The target was a putative glutamine amidotransferase: MKFIGITCSVENKKIFLNRDYIESIAKLGFFPLIISPDITEKVIESIDEISGLIISGGGDINPEFYGERNTACKKLVPDERVLAEMKLIEIFIQKEKPVLGICYGMQLMNVFFQGTLYQNIETEIDHTKGSHEIKVVDDFLIKKDVYVVNSSHHQAVKSLGRGLEIFCMAGDGVVEGFYLKGHPFFVGVQWHPERDFSEASLSIWQSFAKKIK

The starting binder was a nanobody, numbered sequentially along its chain: QVQLVESGGGLVQAGGSLRLSCAASGFTRSLGIMAWFRRAPGKEREFVAAIRLDDGSTYYADSVKGRFTISRDHAKNTVSLQMNSLRPEDTAVYYCAAIFPSIYSVSNPSLYLYWGQGTRVTVSA

Co-folded model of the target and the binder:
């Protein structure tokens, strides 16, 4: 049995996670382990039992974590989630275990590597709903081509984190995907591959699954 | 495992000096900022000093400016706090703290990810 850790949202006395994430992990033949900040230390103590990590979507990262005041964030993720996920990223990188960051999770990966975010984007493409094209410019994971992906975000990468490499972008220059050079699988995507069966989304899941040991 | 380990604490007379060190080990990538906080008996934890590890910028609490100096020793992979002209009010447990990104409010302890166990400094009158 292969366990894949997946982080979740924290709000007052509740934790929650969209069912699409669980369904995606189960379709790959893995056992999902939901990780709240409350169990992060136990997960770290048991790291050898966990084969990969997914950082799920969420709200906005407190801009303090990338050296800015809040000027345009809408709904902040509690700092405790951000800090717990940074600990998880560090141990999973150290153990060379696959990590996939989705939407907020991609943005957190960027901040972890000392990158920054636009706190709110306004471009010719509406990234808050519907779908749009991305162009894959580096075939590390996905064949170079144009794909259509879903979109549901109002923030984006501003300065790319150190050591990260862009593999795809939207037509307005918004970064839609990156990876960590030199790691077996450390990938962030701005869209939600758990929500559809698009070619780009299936490629992300297949590549992630291939690296699970 | 990643660790921060403080050393250099002890007993010293007012007007004296001590140098604290914080050794960072087990980290696979550069830390963005390291800081010192202290907690005196019966008081809340307070900011002492911080250093941004990319450009060497330093920050100090008003109560220690001119007396304390934070610095980085690349050869030893450590951060040091030189404490001069010590006063009884400096008596506290001193904690090293760190995080990967370079945070905006360096004096806010709730934004730091890793913490050492602390080293006690006692300044006698």
């Amino acid at each position: 049995m292969k366990f894949i850790g997946i982080t979740c949202s924290v709000e007052n006395k509740k934790i929650f996670l969209n069912r699409d994430y669980i369904e995606s992990i189960a379709k790959l033949g893995f056992f999902p382990l939901i990780i709240s900040p409350d169990i992060t230390e136990k997960v770290i103590e048991s790291i050898d039992e966990i084969s990969g990590l997914i950082i799920s979507g969420g709200g906005d990262i407190n801009p303090e974590f990338y050296g800015e005041r809040n000027t345009a964030c809408k709904k902040l993720v509690p700092d405790e989630r951000v800090l717990a996920e940074m600990k998880l990223i560090e141990i999973f990188i150290q153990k060379e275990k696959p990590v996939l960051g989705i939407c907020y999770g991609m943005q957190l990966m960027n901040v972890f590597f000392q990158g920054t975010l636009y706190q709110n984007i306004e471009t010719e493409i509406d990234h808050t709903k519907g779908s749009h094209e991305i162009k894959v410019v580096d075939d590390f994971l996905i064949k170079k081509d144009v794909y259509v992906v879903n979109s549901s975000h109002h923030q984006a990468v501003k300065s790319l984190g150190r050591g990260l490499e862009i593999f795809c972008m939207a037509g307005d220059g918004v970064v839609e995907g990156f990876y960590l050079k030199g790691h077996p699988f450390f990938v962030g995507v701005q869209w939600h591959p758990e929500r559809d069966f698009s070619e780009a989304s299936l490629s992300i899941w297949q590549s992630f699954a291939k690296k699970i040991k | 495992q990643v660790q921060l380990v403080e050393s250099g604490g002890g007993l010293v007379q007012a007007g004296g000096s001590l140098r604290l060190s914080c050794a960072a080990s087990g980290f696979t990538r550069s830390l963005g900022i390291m800081a010192w906080f202290r907690r005196a008996p019966g008081k809340e934890r307070e900011f002492v000093a911080a250093i941004r590890l990319d450009d060497g910028s330093t920050y100090y609490a008003d109560s220690v400016k001119g007396r304390f100096t934070i610095s980085r020793d690349h050869a030893k992979n450590t951060v040091s706090l030189q404490m001069n002209s010590l006063r009884p009010e400096d008596t506290a447990v001193y904690y090293c703290a760190a995080i990967f990104p370079s945070i905006y409010s360096v004096s806010n302890p709730s934004l730091y990810l890793y913490w050492g166990q602390g080293t006690r400094v006692t300044v006698s009158a």

Every structure and outcome described here reflects a computational prediction of the interface, and none was measured in the laboratory.

The first variant carried Y112L in the binder's CDR3, a swap expected to weaken the complex greatly. Y112 had only grazed target L83, yet with leucine there the binder could not be placed reliably. So slight a contact did not explain the loss, and the aromatic ring may instead have supported the loop's shape. The starting design remained the current lead.

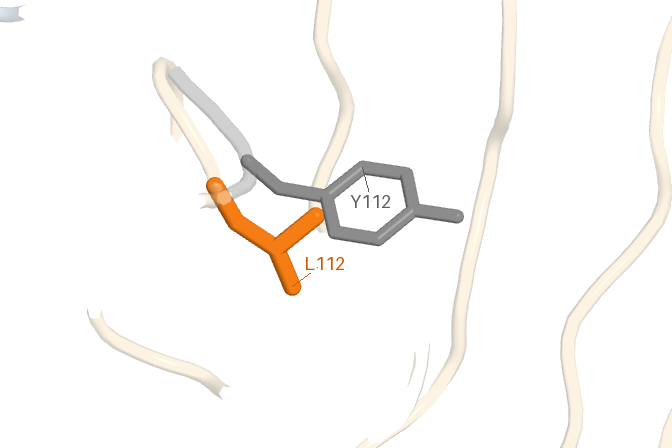
Y112L is shown with the old side chain in gray and the new in orange; target residues, blue in other close-ups, are too distant to be drawn. Only one of the repeated predictions is pictured each time, with dashes for its possible hydrogen bonds; the discussion ignores those that don't recur across predictions.

There was reason to expect that F100Y, also in CDR3, would make binding stronger. Like phenylalanine, tyrosine lay against target E90 and F112 and made a backbone hydrogen bond to target Q114. It also hydrogen-bonded to E90, a plausible benefit of placing a hydroxyl beside a carboxylate. Binder S30 gained a backbone bond to Q114, while binder T28 lost its backbone bond to E90 and binder R29 left target F112. The swap was kept.

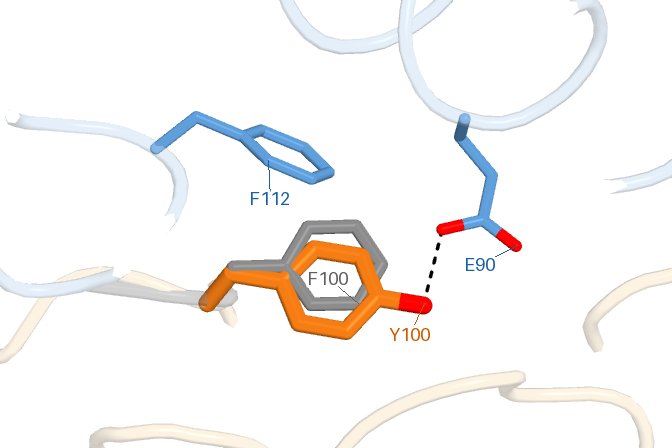
F100Y is shown with target E90 and F112.

Were the current lead to take on I99S in CDR3, the predicted result would be a loss of binding. Isoleucine had rested on target F65, whereas serine found no lasting partner. Binder P101 and I103 also lost contact with target V111 and F65, respectively, suggesting that a small polar residue could not hold this hydrophobic cluster together.

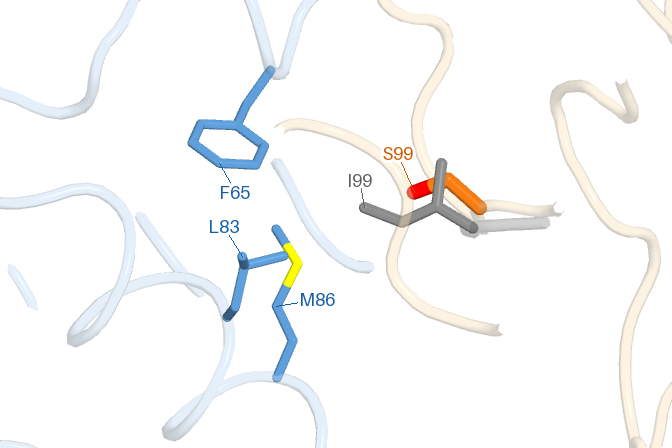
I99S is shown with target F65, L83 and M86.

The CDR3 swap L113A was expected to strengthen the complex. Leucine had touched target L83, M86 and K87; alanine exchanged this packing for a backbone hydrogen bond to K87. Binder Y114 also settled against K87, although binder S30 lost its bond to target Q114. The smaller side chain may have let the backbone approach the target helix more closely. This variant became the current lead.

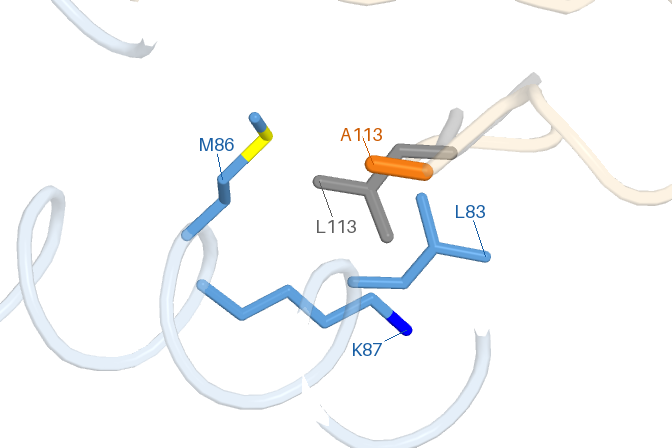
L113A is shown with target L83, M86 and K87.

There was reason to expect that R29L in CDR1 would make binding much weaker. Arginine had lain against target F113, but leucine made no stable contact. Packing was also lost between binder T28 and target Q94, and between binder I99 and target M86. A branched hydrophobic residue may have suited this part of the loop poorly, and arginine was retained.

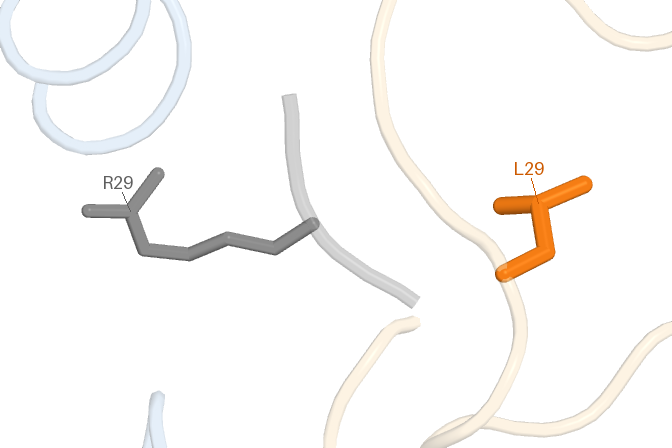
R29L is shown with the old binder laid onto the new pose and no target residue near enough to draw.

Were Y104R introduced into CDR3, the modelled result would be improved binding. Arginine preserved tyrosine's backbone-to-backbone hydrogen bond with target E64 and its packing along target E64, G67, E68 and R69. It gave up a hydrogen bond to R69 and formed a salt bridge with E64. That attraction apparently outweighed the nearby positive charge of R69, and the swap was carried forward.

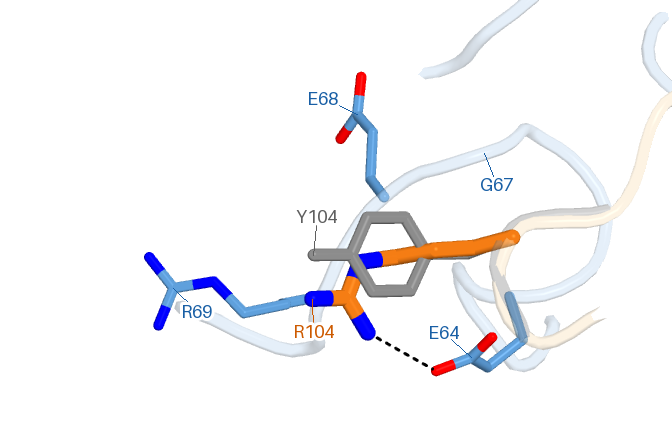
Y104R is shown with target E64, G67, E68 and R69.

The swap I99L was expected to weaken the complex. In the current lead, isoleucine reached both target F65 and M86, whereas leucine reached only F65. Although binder P101 gained contact with F65, the swap was not kept. Since the two side chains are isomers, shape seemed to matter here as well as hydrophobicity.

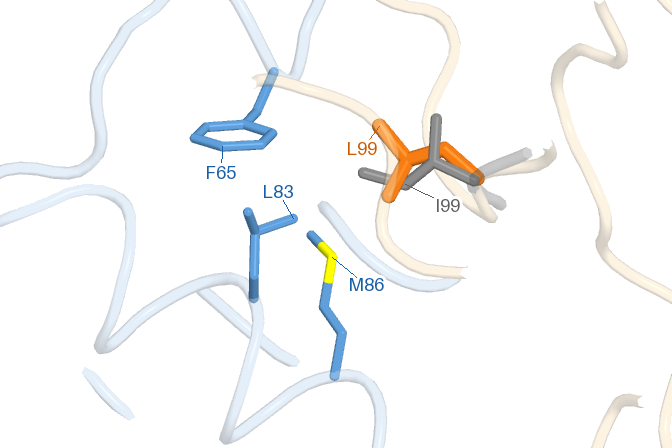
I99L is shown with target F65, L83 and M86.

There were grounds to expect that P101W in CDR3 would make binding far weaker. Proline had nestled against target M86 and V111, and the tryptophan variant had no dependable binding mode. The bulky indole may not have fitted, or the loop may have needed proline's rigidity.

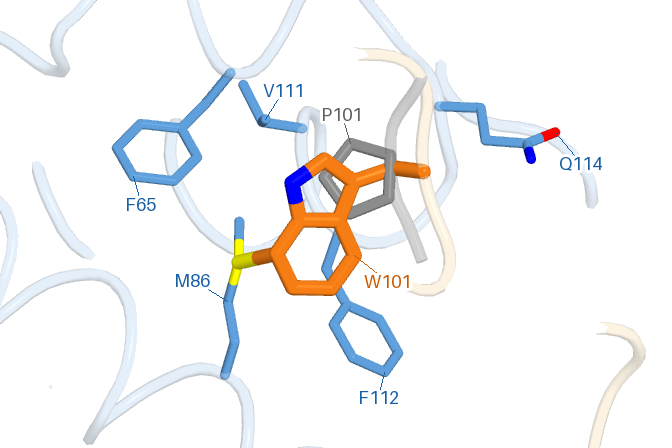
P101W is shown with target F65, M86, V111, F112 and Q114.

Were the binder to take on G26A, I99L, L111I and A113R together, the predicted result would be a large loss of binding. Binder G26 and A113 had made backbone hydrogen bonds to target Q94 and K87, respectively, while binder I99 and L111 both touched target F65. The variant could not be positioned with confidence. I99L had been unfavorable alone, but the larger loss could not be assigned to any one swap.

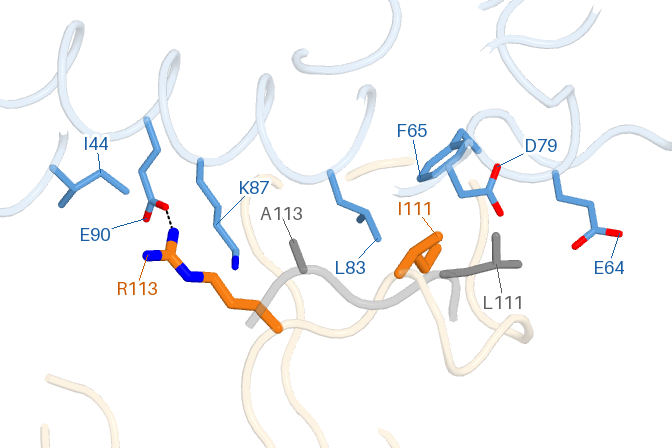
A113R and L111I are shown with target residues including E64, F65, L83 and K87.

The combination of R29S, Y100H, S110G and Y114F was expected to strengthen the complex. R29 had by then formed a salt bridge with target E90 and touched target I93, F112 and F113; serine merely brushed target R162. H100 kept tyrosine's packing and backbone bond but not its hydrogen bond to E90. Position 110 stayed peripheral, and F114 contacted target E90 as well as K87.

The binder's N-terminus also engaged: Q1 lay against target I44, and Q1 and V2 made backbone hydrogen bonds to target Q94 and E90, respectively. Binder G26 and A113 lost their backbone bonds, and I99 left target M86. The gain may have come from this broader rearrangement, with no single swap isolated as its cause. All four entered the current lead.

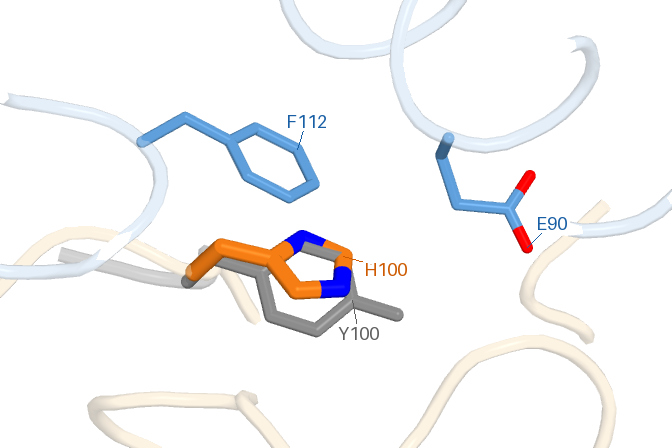
Y100H is shown with target E90 and F112.

There was reason to expect that F27I, L31F, H100L and R104Y together would make binding much weaker. Binder F27 had spanned target E90, I93, F112 and F113, whereas isoleucine touched only E90 and lacked the backbone bond to it. F31 lost leucine's faint contact with target Q114, L100 no longer lay against E90, and Y104 lacked the salt bridge to target E64. The binder's N-terminal hydrogen bonds also disappeared. Any of these losses could have contributed.

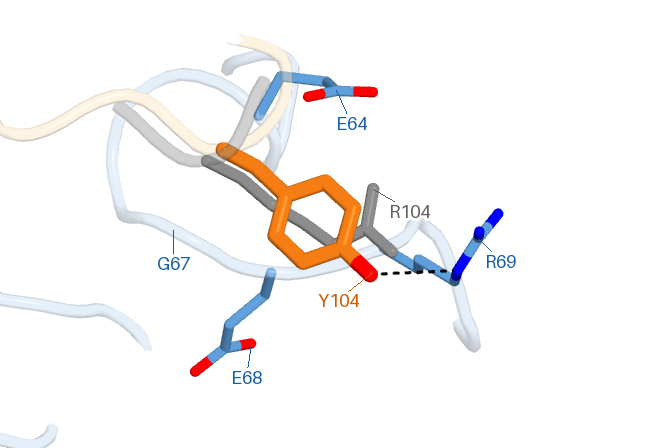
R104Y is shown with target E64, G67, E68 and R69.

Were Y112L made in the current lead, the computed result would be a severe loss of binding. As in the starting design, tyrosine only skimmed target L83, yet its replacement left the binder without a reliable placement. This again hinted at a structural role.

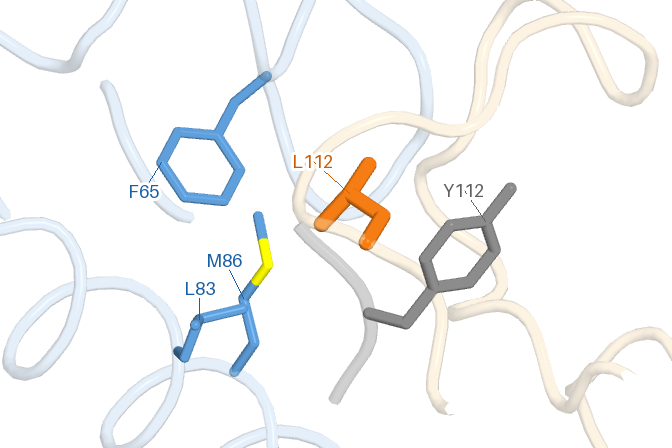
Y112L is shown with target F65, L83 and M86.

The reversal H100Y was expected to weaken the complex greatly. Tyrosine kept histidine's contacts and regained the hydrogen bond to target E90, and binder T28 acquired bonds to E90 and contact with target I93. However, binder V2 and F27 lost their backbone bonds to E90, and Q1 left target I44. Tyrosine had improved on phenylalanine earlier, so its value apparently depended on which other binder groups were arranged around E90.

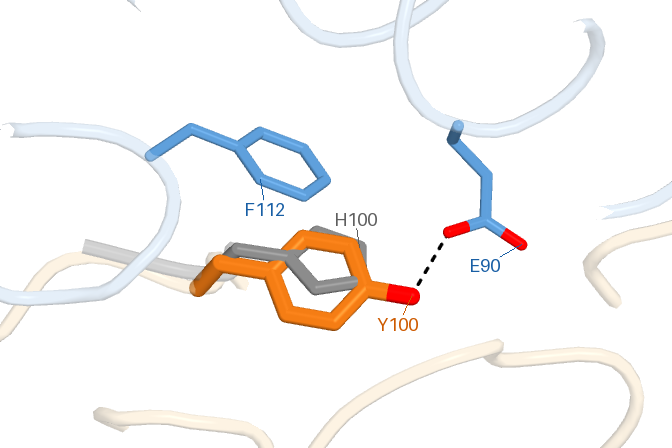
H100Y is shown with target E90 and F112.

There were grounds to expect that the reversal A113L would make binding far weaker. Alanine touched only target K87, and leucine added target L83 and M86. In exchange, binder F27 lost its backbone bond to target E90, and binder L111 and F114 lost contact with target E64 and K87, respectively. Consistent with L113A, bulk here seemed to displace other parts of the interface.

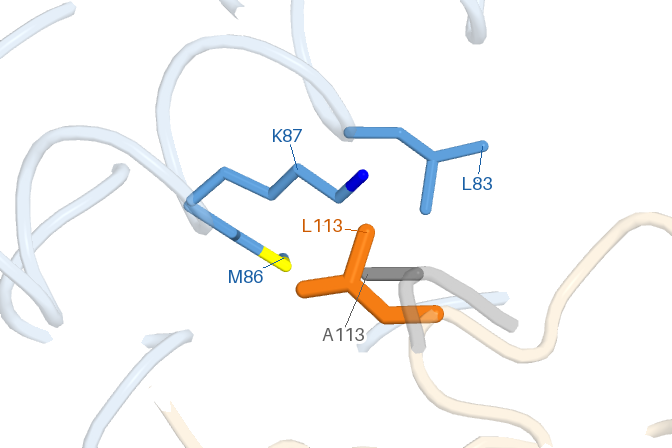
A113L is shown with target L83, M86 and K87.

Were the binder to take on Y112N, the predicted result would be a large loss of binding. Tyrosine's marginal contact with target L83 again offered little explanation for a variant with no well-defined pose. A polar amide seemed no more able than leucine to substitute for the ring.

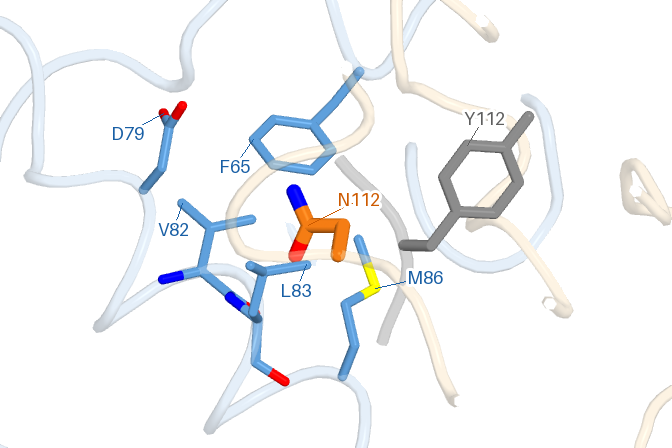
Y112N, laid onto the earlier design's pose, is shown with target F65, D79, V82, L83 and M86.

Together, F27I, I99M, S102F and G110V were expected to weaken the complex sharply. They altered the binder residues that covered target I93, F112 and F113 (F27), rested on target F65 (I99), paired with the backbone of target G67 (S102) and grazed target L83 (G110). No trustworthy pose emerged, and the swaps' effects could not be separated.

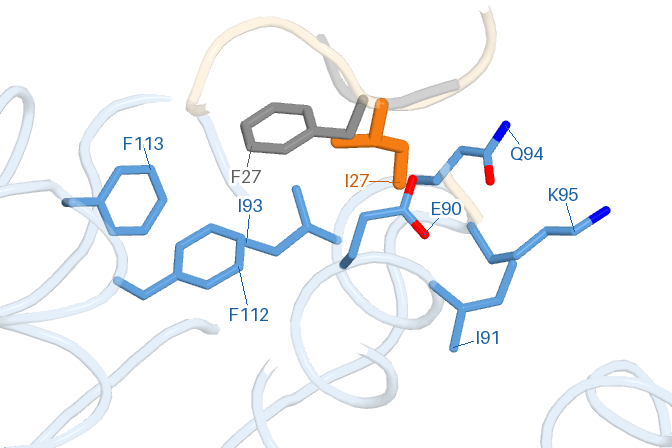
F27I, laid onto the earlier design's pose, is shown with target residues including E90, I93, F112 and F113.

There was reason to expect that L111F in CDR3 would make binding much weaker. Leucine had fitted against target E64 and F65, but with phenylalanine the binder's position became uncertain. The larger, flat ring may have been harder to accommodate there.

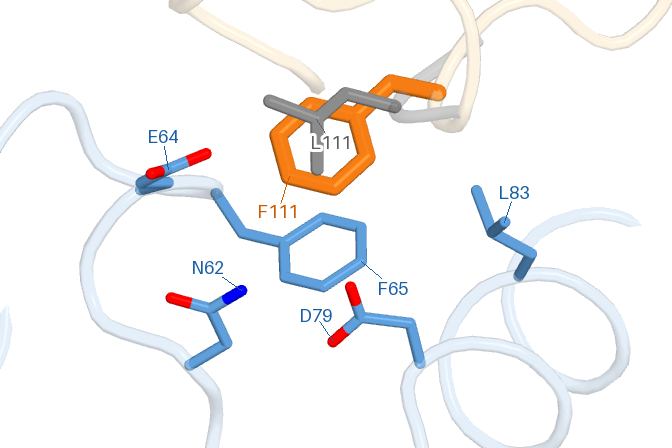
L111F is shown with target N62, E64, F65, D79 and L83.

Were F27Y, S30D, R104E and L111F combined, the modelled result would be a large loss of binding. Binder Y27, D30 and F111 kept their predecessors' contacts, so a ring at 111 could be placed in this setting. E104 kept its backbone bond to target E64 but lost the salt bridge and the contacts with target E68 and R69. Repulsion from E64 was a plausible contributor, though L111F had also been unfavorable alone.

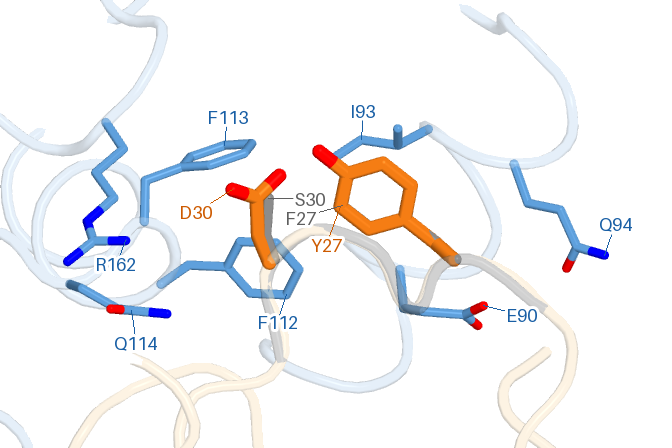
F27Y and S30D are shown with target residues including E90, I93, F112, F113 and Q114.

The best design carried R29S, F100H, Y104R, S110G, L113A and Y114F relative to the start. It was predicted to bind far better, with a confidently modelled interface, and had this sequence: QVQLVESGGGLVQAGGSLRLSCAASGFTSSLGIMAWFRRAPGKEREFVAAIRLDDGSTYYADSVKGRFTISRDHAKNTVSLQMNSLRPEDTAVYYCAAIHPSIRSVSNPGLYAFWGQGTRVTVSA

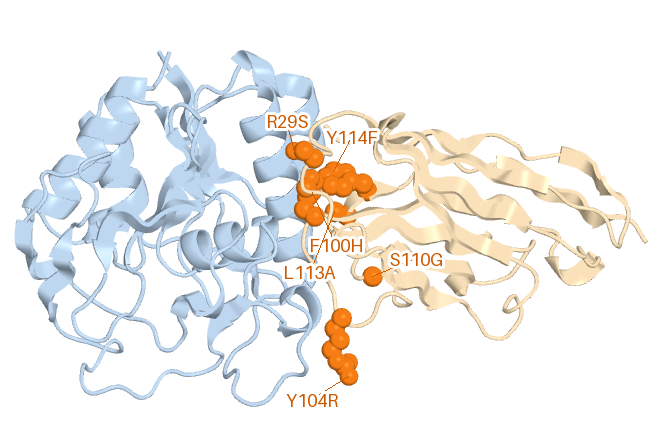
The final complex is shown with the target in pale blue, the binder in pale orange and side chains that differ from the start as orange spheres.

Overall, the predictions favored a CDR3 with closely fitted hydrophobic residues, I99, P101, I103 and L111, around target F65. Beside them, binder S102 and S105 hydrogen-bonded to target G67 and E64, respectively, and arginine at 104 complemented the charge of E64. Around target E90 and F112, the favored arrangement used rings at binder positions 27, 100 and 114, with histidine preferred to tyrosine at 100 in the final setting, and backbone bonds from binder Q1, V2, F27 and S30. The predictions also favored a small residue at binder position 113 and tyrosine at 112, despite their sparse contacts. They disfavored leucine at 29 or 113, serine or leucine at 99, and bulky aromatics at 101 or 111, as well as added local contacts that came at the expense of the surrounding interface.